Q: The target is the GS beta-grasp domain of glutamine synthetase from Azotobacter vinelandii.

Target sequence: HDVKWIDLRFTDTKGKQQHVTMPARDVDDDFFEYGKMFDGSSIAGWKGIEASDMILMPDDSTAVLDPFTEEPTLIIVCDIIEPST

Starting minibinder sequence: MSPLQALIAASDAYLAADEPPPLPLTAEGDRRVVARIVRAARELGLPVDEERLEVKPSENDPTRGVINLSPEGNLYVVVFSRRDRDVLEIWTFN

Backbone model:
Amino acid sequence: HDVKWIDLRFTDTKGKQQHVTMPARDVDDDFFEYGKMFDGSSIAGWKGIEASDMILMPDDSTAVLDPFTEEPTLIIVCDIIEPST
Amino acid sequence: MSPLQALIAASDAYLAADEPPPLPLTAEGDRRVVARIVRAARELGLPVDEERLEVKPSENDPTRGVINLSPEGNLYVVVFSRRDRDVLEIWTFN
């Protein structure tokens, strides 16, 4: 498949569903091995936003193509992991 | 194509036409990237409040910047590279 976009979906620590969209060209082996940083602390104080940093760890078994997008988009559900700084 | 995916594609088109050497992380460089992102968002019909636009560096990675396009409505946050001057990701909140 010639996937153009990755849509990461996760439930934050407040129980809200959130989405992060990124170009597929930016995904590499490190993403699937180490996950992706969600930089919640940088946006602390903005309305309705989880203010905690977390790592979005993709669950490959959830990967499905979104049938309703104009360009091929892969939807991946992620687990959240607390970062060890 | 969703409006958020179109924003990433439009921002990449702006940046792909640019050949400058890597610039230091400066307020002027940030303003240029932000202006391109804001223009693309407006052309796509996303809510943008240029007078209340918030831009700040990432607390975890100073080579990245974060933009809140519209503080009053649905939150659309754009993460960009200050060094490469391109869009890295878009966050949408419900």

A: All structures and binding effects here are model predictions, so experiments might show something different.

Q: What happens with Ile8Val in the binder's first helix and Thr92Phe in its fourth strand?

A: The mutant is a poorer predicted binder, so the starting design remains the reference for comparison. There, Ile8 rests against target Trp5 and Thr21, while Thr92 shares a backbone hydrogen bond with target His19. The mutant cannot be placed reliably on the target. Valine may underfill the site, or phenylalanine may crowd the paired strands.

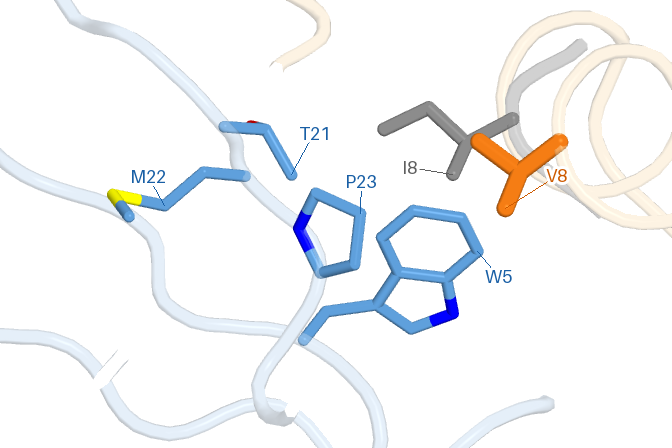
Ile8Val near target Trp5, Thr21 and Pro23, with the old side chain gray, the new one orange and target residues blue. Each close-up shows one of several predicted models, with close polar atoms joined by dashes; the text follows the consensus of the predictions, so the two can differ.

Q: What about Leu75Val in a loop, with Val77Trp in the third strand?

A: The pair is predicted to be deleterious and is dropped. In the reference, binder Leu75 touches target Ile49, and binder Val77 touches target Trp46. No dependable binding arrangement emerges for the mutant. Tryptophan could be too bulky here, but its effect cannot be separated from shortening the leucine.

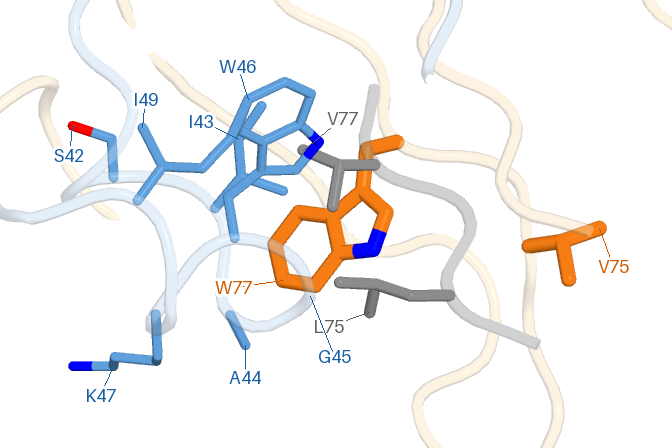
Val77Trp and Leu75Val, with target residues including Ile43, Trp46 and Ile49.

Q: How does Asp12Tyr fare in the first helix?

A: It is predicted to be neutral, leaving the reference unchanged. Aspartate forms a salt bridge with target Arg25, whereas tyrosine hydrogen-bonds to that arginine and lies against both it and target Pro23. The ring's packing plausibly makes up for the lost charge pair.

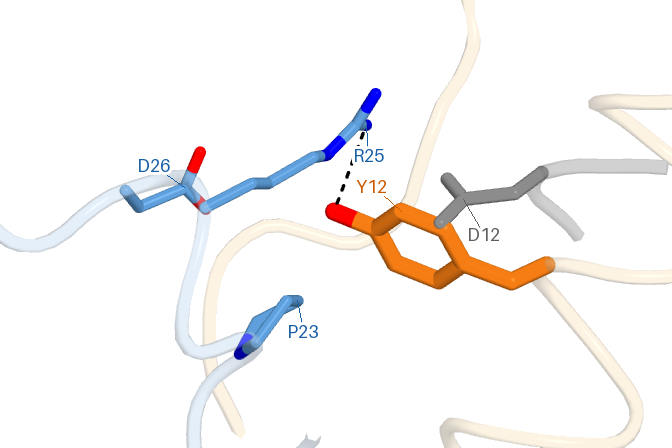
Asp12Tyr beside target Pro23, Arg25 and Asp26.

Q: Suppose two charges are reversed, with Glu59Lys in a loop and Asp86Arg in the fourth strand?

A: This is a better predicted binder and becomes the reference. Lys59 keeps the glutamate's backbone hydrogen bond to target Ser42, but leans on target Asp39 instead of the serine. Asp86 has no consistent partner, while Arg86 forms a salt bridge with target Asp26, despite the target's Arg25 nearby. Replacing negative charges near target aspartates probably helps, though neither substitution can take sole credit.

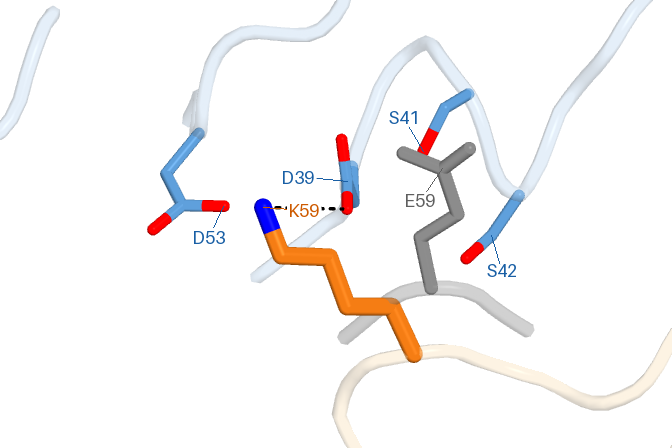
Glu59Lys with target Asp39, Ser41, Ser42 and Asp53.

Q: What does Lys59Pro do in that loop?

A: It is predicted to be tolerated, and the reference keeps lysine. Proline, which has no backbone amide hydrogen, loses the hydrogen bond to target Ser42 but nestles against both Ser42 and Asp39. A positive charge at this position therefore seems dispensable.

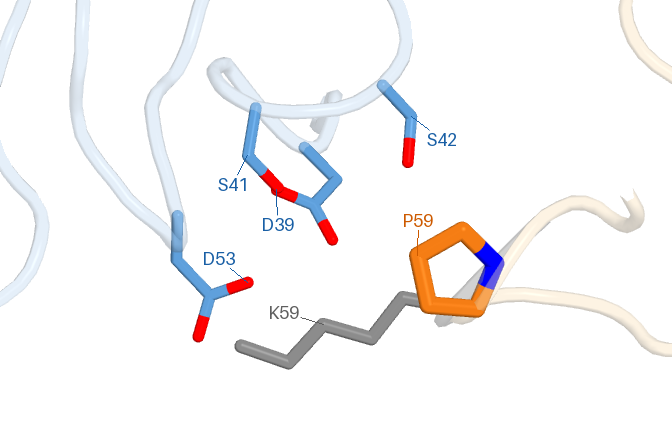
Lys59Pro with target Asp39, Ser41, Ser42 and Asp53.

Q: And Trp91Val, in the fourth strand?

A: That substitution is predicted to be damaging, so tryptophan stays. Its broad ring covers a hydrophobic patch formed by target Phe10, Val20, Phe38, Ile43 and Leu56, of which valine reaches only Phe38. Valine generally suits a strand, but it is probably too small to bury this surface.

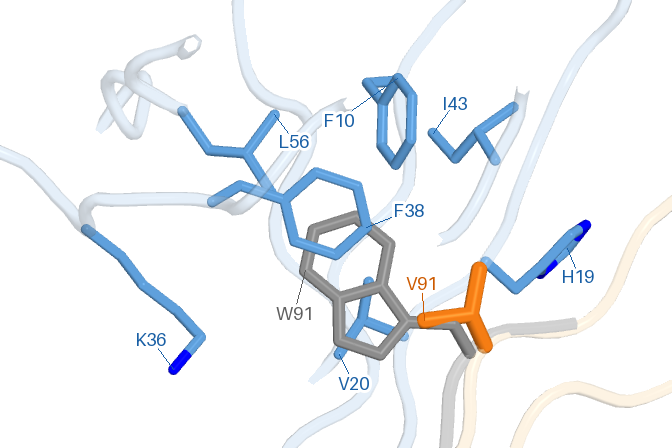
Trp91Val among target residues including Phe10, Val20, Phe38, Ile43 and Leu56.

Q: What comes of Leu4Pro and Ala27Pro, in the first and second helices?

A: Together they are predicted to be advantageous, and both enter the reference. Pro4 touches target Thr21 just as leucine does, and binder position 27 has no lasting target contact either way. Elsewhere, binder Asn60, Asn74 and Glu89 gain packing against target Met37, Ala44 and Lys36, respectively, while binder Trp91 loses target Ile43. Proline can stiffen the start of a helix, but the contacts at the substituted sites do not explain the gain.

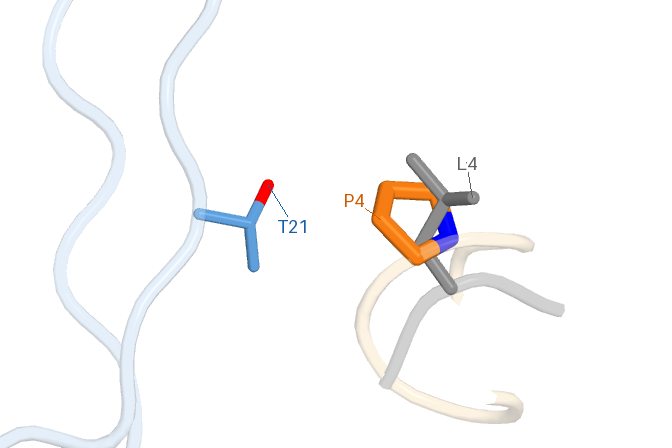
Leu4Pro beside target Thr21.

Q: How do the loop substitutions Ser58Ala and Asn60Asp compare with this reference?

A: They are predicted to be neutral and are not carried forward. Neither serine nor alanine at position 58 steadily engages the target, and Asp60 sits against target Met37 as asparagine does. Their similar shapes may be enough to preserve that fit.

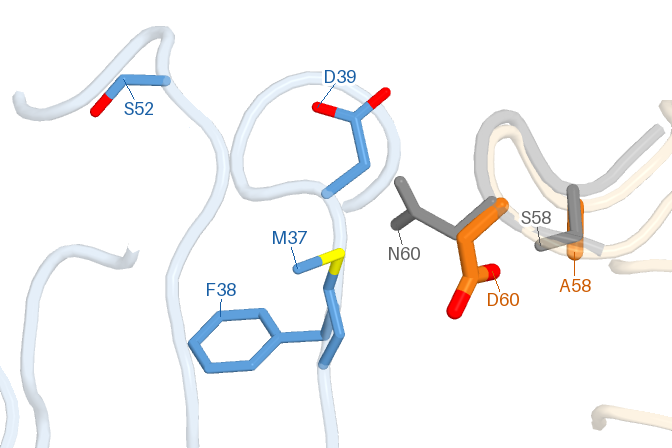
Asn60Asp and Ser58Ala with target Met37, Phe38, Asp39 and Ser52.

Q: What if Trp91Leu is combined with Phe93Trp, just past the fourth strand?

A: The result is a slightly poorer predicted binder, and the reference stands. Leu91 retains target Phe10 and Phe38 and adds Gln18, but gives up Val20 and Leu56. Trp93 keeps target Gln18 and Ile43, hydrogen-bonds to the former and exchanges Trp46 for Lys16. Thinner coverage of the hydrophobic patch would fit the Trp91Val result, although here the two substitutions cannot be disentangled.

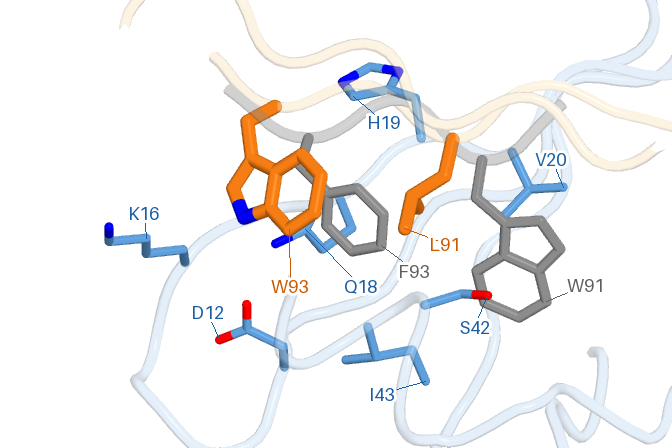
Trp91Leu and Phe93Trp, with target residues including Lys16, Gln18, Val20 and Ile43.

Q: What is the effect of Ser58His?

A: Histidine is predicted to be tolerated but is not adopted. It only grazes target Asp39, where serine has no regular partner. Nearby, binder Asn60 trades packing against target Met37 for hydrogen bonds to Asp53 and the Asp39 backbone, apparently with little net effect.

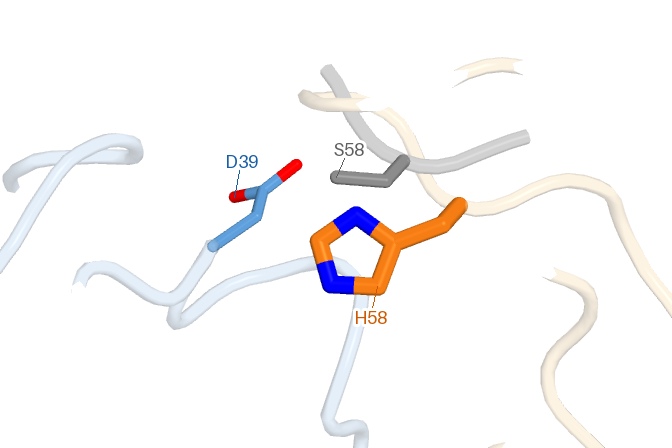
Ser58His near target Asp39.

Q: How about Lys56Glu in the first strand, together with Asn60Asp?

A: This combination is predicted to be neutral, so the reference is unchanged. Glu56 loses the lysine's contact with target Ser42. Asp60 leaves target Met37 and hydrogen-bonds to the Asp39 backbone, close to the negative charges of target Asp39 and Asp53. New hydrogen bonding, including from binder Lys59 to target Ser41, may offset the repulsion.

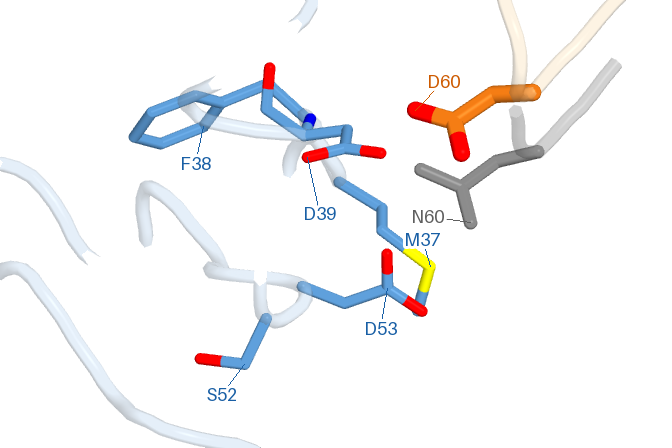
Asn60Asp with target residues including Met37, Asp39 and Asp53.

Q: What follows from Gln5Ile in the first helix and Glu89Met in the fourth strand?

A: The mutant is probably a poorer predicted binder and is set aside. Ile5 still touches target Trp5 but cannot make glutamine's hydrogen bond to target Thr73. Met89 keeps target Val20 and adds Met22, but loses glutamate's packing and salt bridge with target Lys36. The bridge from binder Asp12 to target Arg25 also disappears. The added hydrophobic contact may not repay these polar losses.

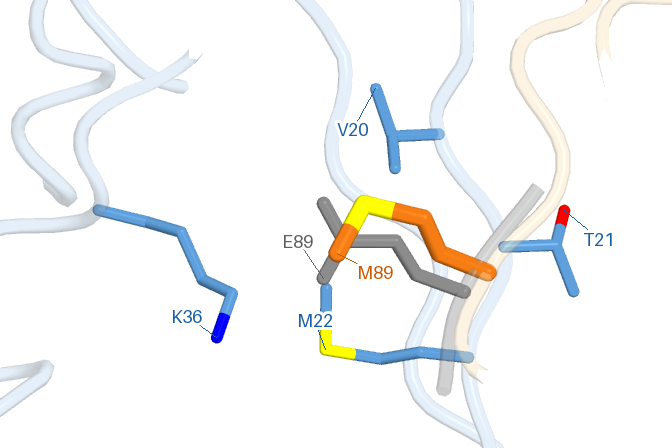
Glu89Met with target Val20, Thr21, Met22 and Lys36.

Q: And Glu89Ser on its own?

A: It too is probably a poorer predicted binder, so glutamate is retained. Serine touches target Met22 but gives up Val20 and the salt bridge with Lys36. Since methionine also loses that bridge, a long, acidic side chain seems to suit this position, though both outcomes are uncertain.

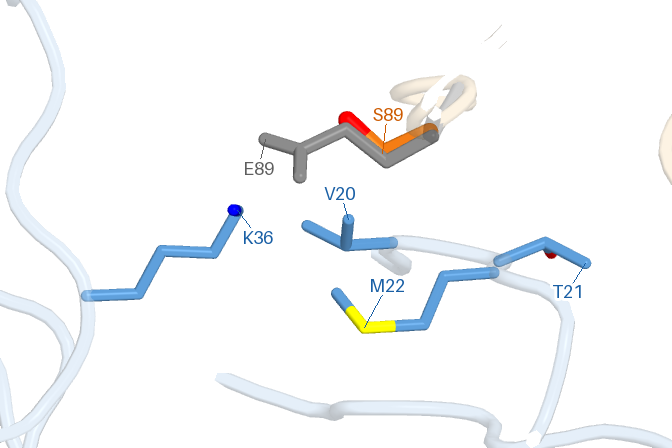
Glu89Ser with target Val20, Thr21, Met22 and Lys36.

Q: Where does the loop substitution Pro71Lys land?

A: It is predicted to be neutral, and proline stays. Proline merely brushes target Ala44, and lysine finds no stable partner. The position appears too peripheral for this exchange to matter much.

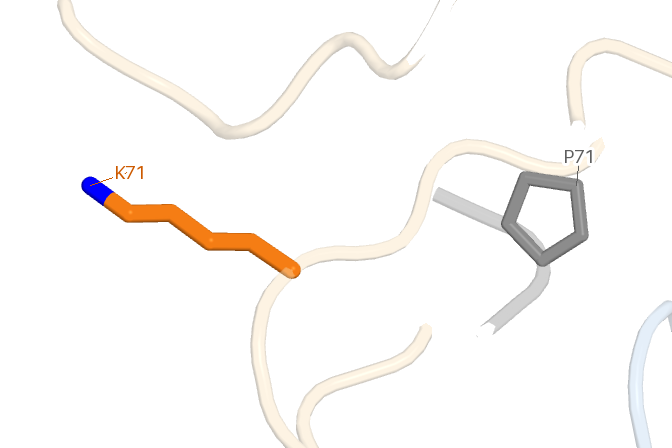
Pro71Lys, with the old binder overlaid on the new pose and no target residue close enough to draw.

Q: What does Ser58Asp do?

A: It is predicted to be slightly beneficial and joins the reference. Neither serine nor aspartate makes a persistent target contact, although binder Trp91 regains its packing against target Ile43. An effect on loop shape is conceivable, but no direct contact accounts for the small gain.

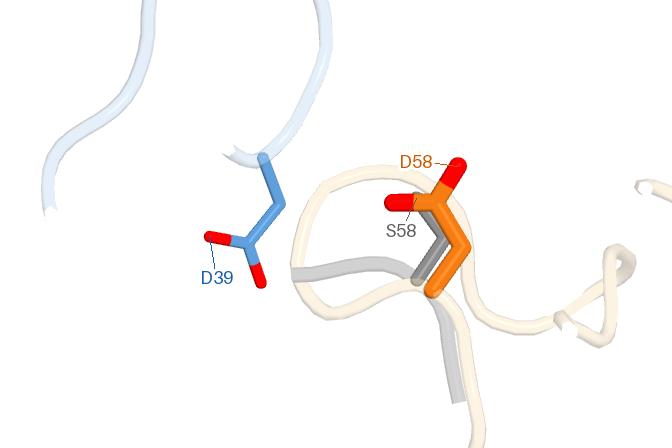
Ser58Asp near target Asp39.

Q: How do Gln5Glu in the first helix and Glu19Arg in a loop perform together?

A: The pair is predicted to be tolerated, without replacing the reference. Glu5 preserves glutamine's packing against target Trp5 and its hydrogen bond to target Thr73, presumably because it has similar reach and also accepts hydrogen bonds. Binder position 19 has no steady hold on the target with either charge.

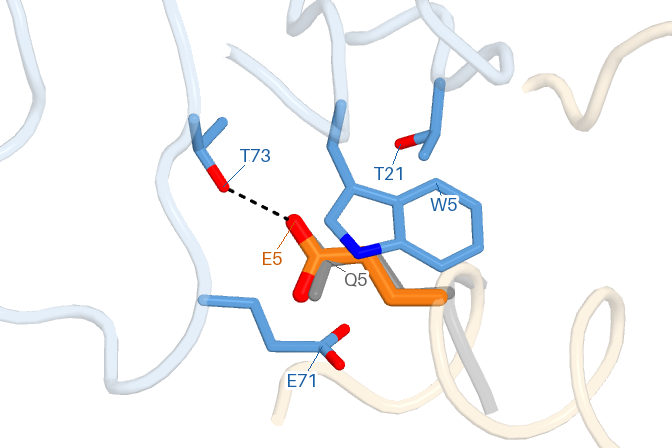
Gln5Glu with target Trp5, Thr21, Glu71 and Thr73.

Q: What about trimming a side chain with Lys59Ala?

A: That is predicted to be neutral, and lysine remains. In the current reference, Lys59 forms a salt bridge with target Asp39; alanine loses the bridge but still touches that residue. Along with Lys59Pro, this suggests that the earlier double charge reversal owes its predicted benefit to removing Glu59, to Asp86Arg, or to both, more than to lysine itself.

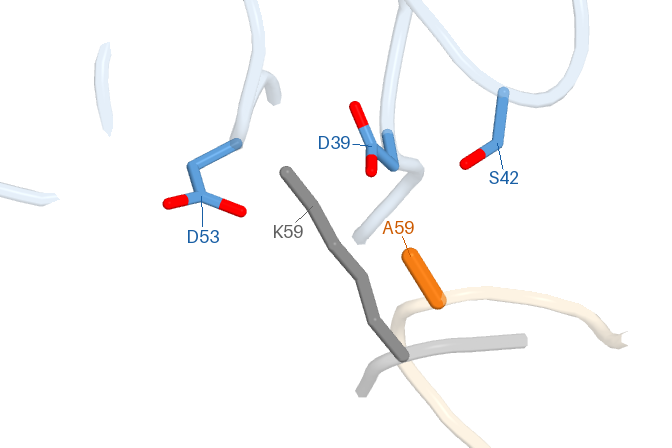
Lys59Ala with target Asp39, Ser42 and Asp53.

Q: With Asp58 now in the binder, how do Lys56Glu and Asn60Asp behave?

A: Again they are predicted to be tolerated and are not kept. Glu56 gives up lysine's contact with target Ser42 and its hydrogen bond to the target's Ser41 backbone. Asp60 loses asparagine's hydrogen bond to target Asp53 and puts a like charge beside it. New contacts may compensate, including a hydrogen bond from binder Lys59 to target Ser41 and packing of binder Asn68 against target Ala44.

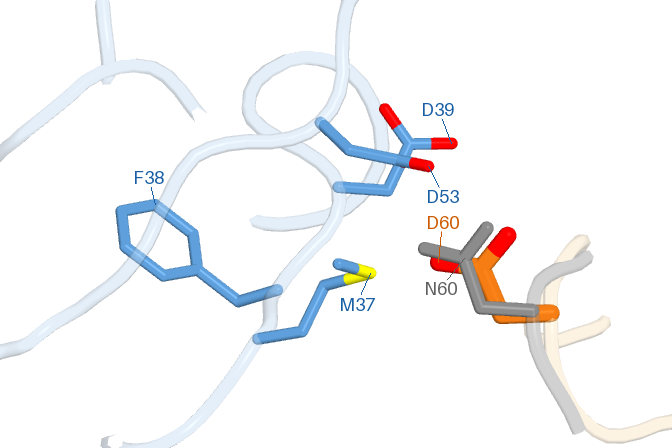
Asn60Asp with target Met37, Phe38, Asp39 and Asp53.

Q: Which design comes out best overall?

A: The one carrying Leu4Pro, Ala27Pro, Ser58Asp, Glu59Lys and Asp86Arg. It is a far better predicted binder than the starting design, with moderate confidence in its modelled interface.

Its sequence is: MSPPQALIAASDAYLAADEPPPLPLTPEGDRRVVARIVRAARELGLPVDEERLEVKPDKNDPTRGVINLSPEGNLYVVVFSRRDRRVLEIWTFN

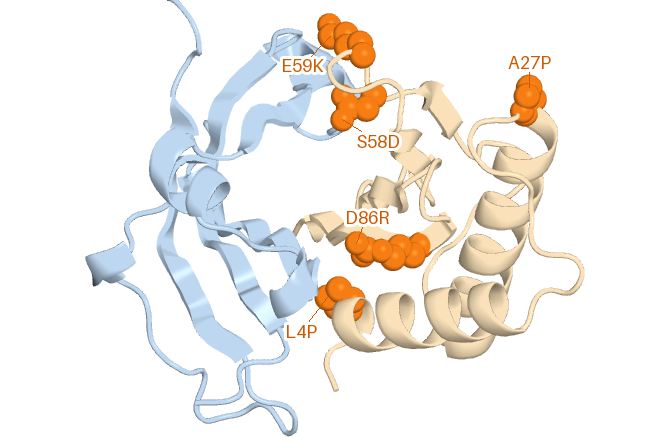
The whole final complex, with the target pale blue, the binder pale orange and side chains that differ from the start as orange spheres.

Q: What does this target want from a binder?

A: The predictions favor an interface built around the binder's fourth strand, where Ile90 and Thr92 pair through their backbones with target Thr21 and His19. Between them, position 91 does best with a large aromatic side chain covering the target's hydrophobic patch around Phe10, Val20 and Phe38. Binder Phe93 extends the packing to target Gln18 and Ile43, and position 89 probably needs an acidic side chain that reaches target Lys36.

On the first helix, the favored design has hydrophobic Ile8 against target Trp5, Thr21 and Pro23, glutamine or glutamate at position 5 to hydrogen-bond with target Thr73, and aspartate or tyrosine at position 12 to engage target Arg25. The predictions also favor the prolines at binder positions 4 and 27, taken together, and Arg86 facing target Asp26 alongside a nonacidic residue at binder position 59. Binder positions 56, 58, 60 and 71 are comparatively forgiving.

They argue against shrinking binder Trp91 and, less firmly, against replacing Glu89. They also disfavor Thr92Phe with Ile8Val, and Val77Trp with Leu75Val, each of which puts a bulky ring on a strand while shortening a hydrophobic side chain at the interface.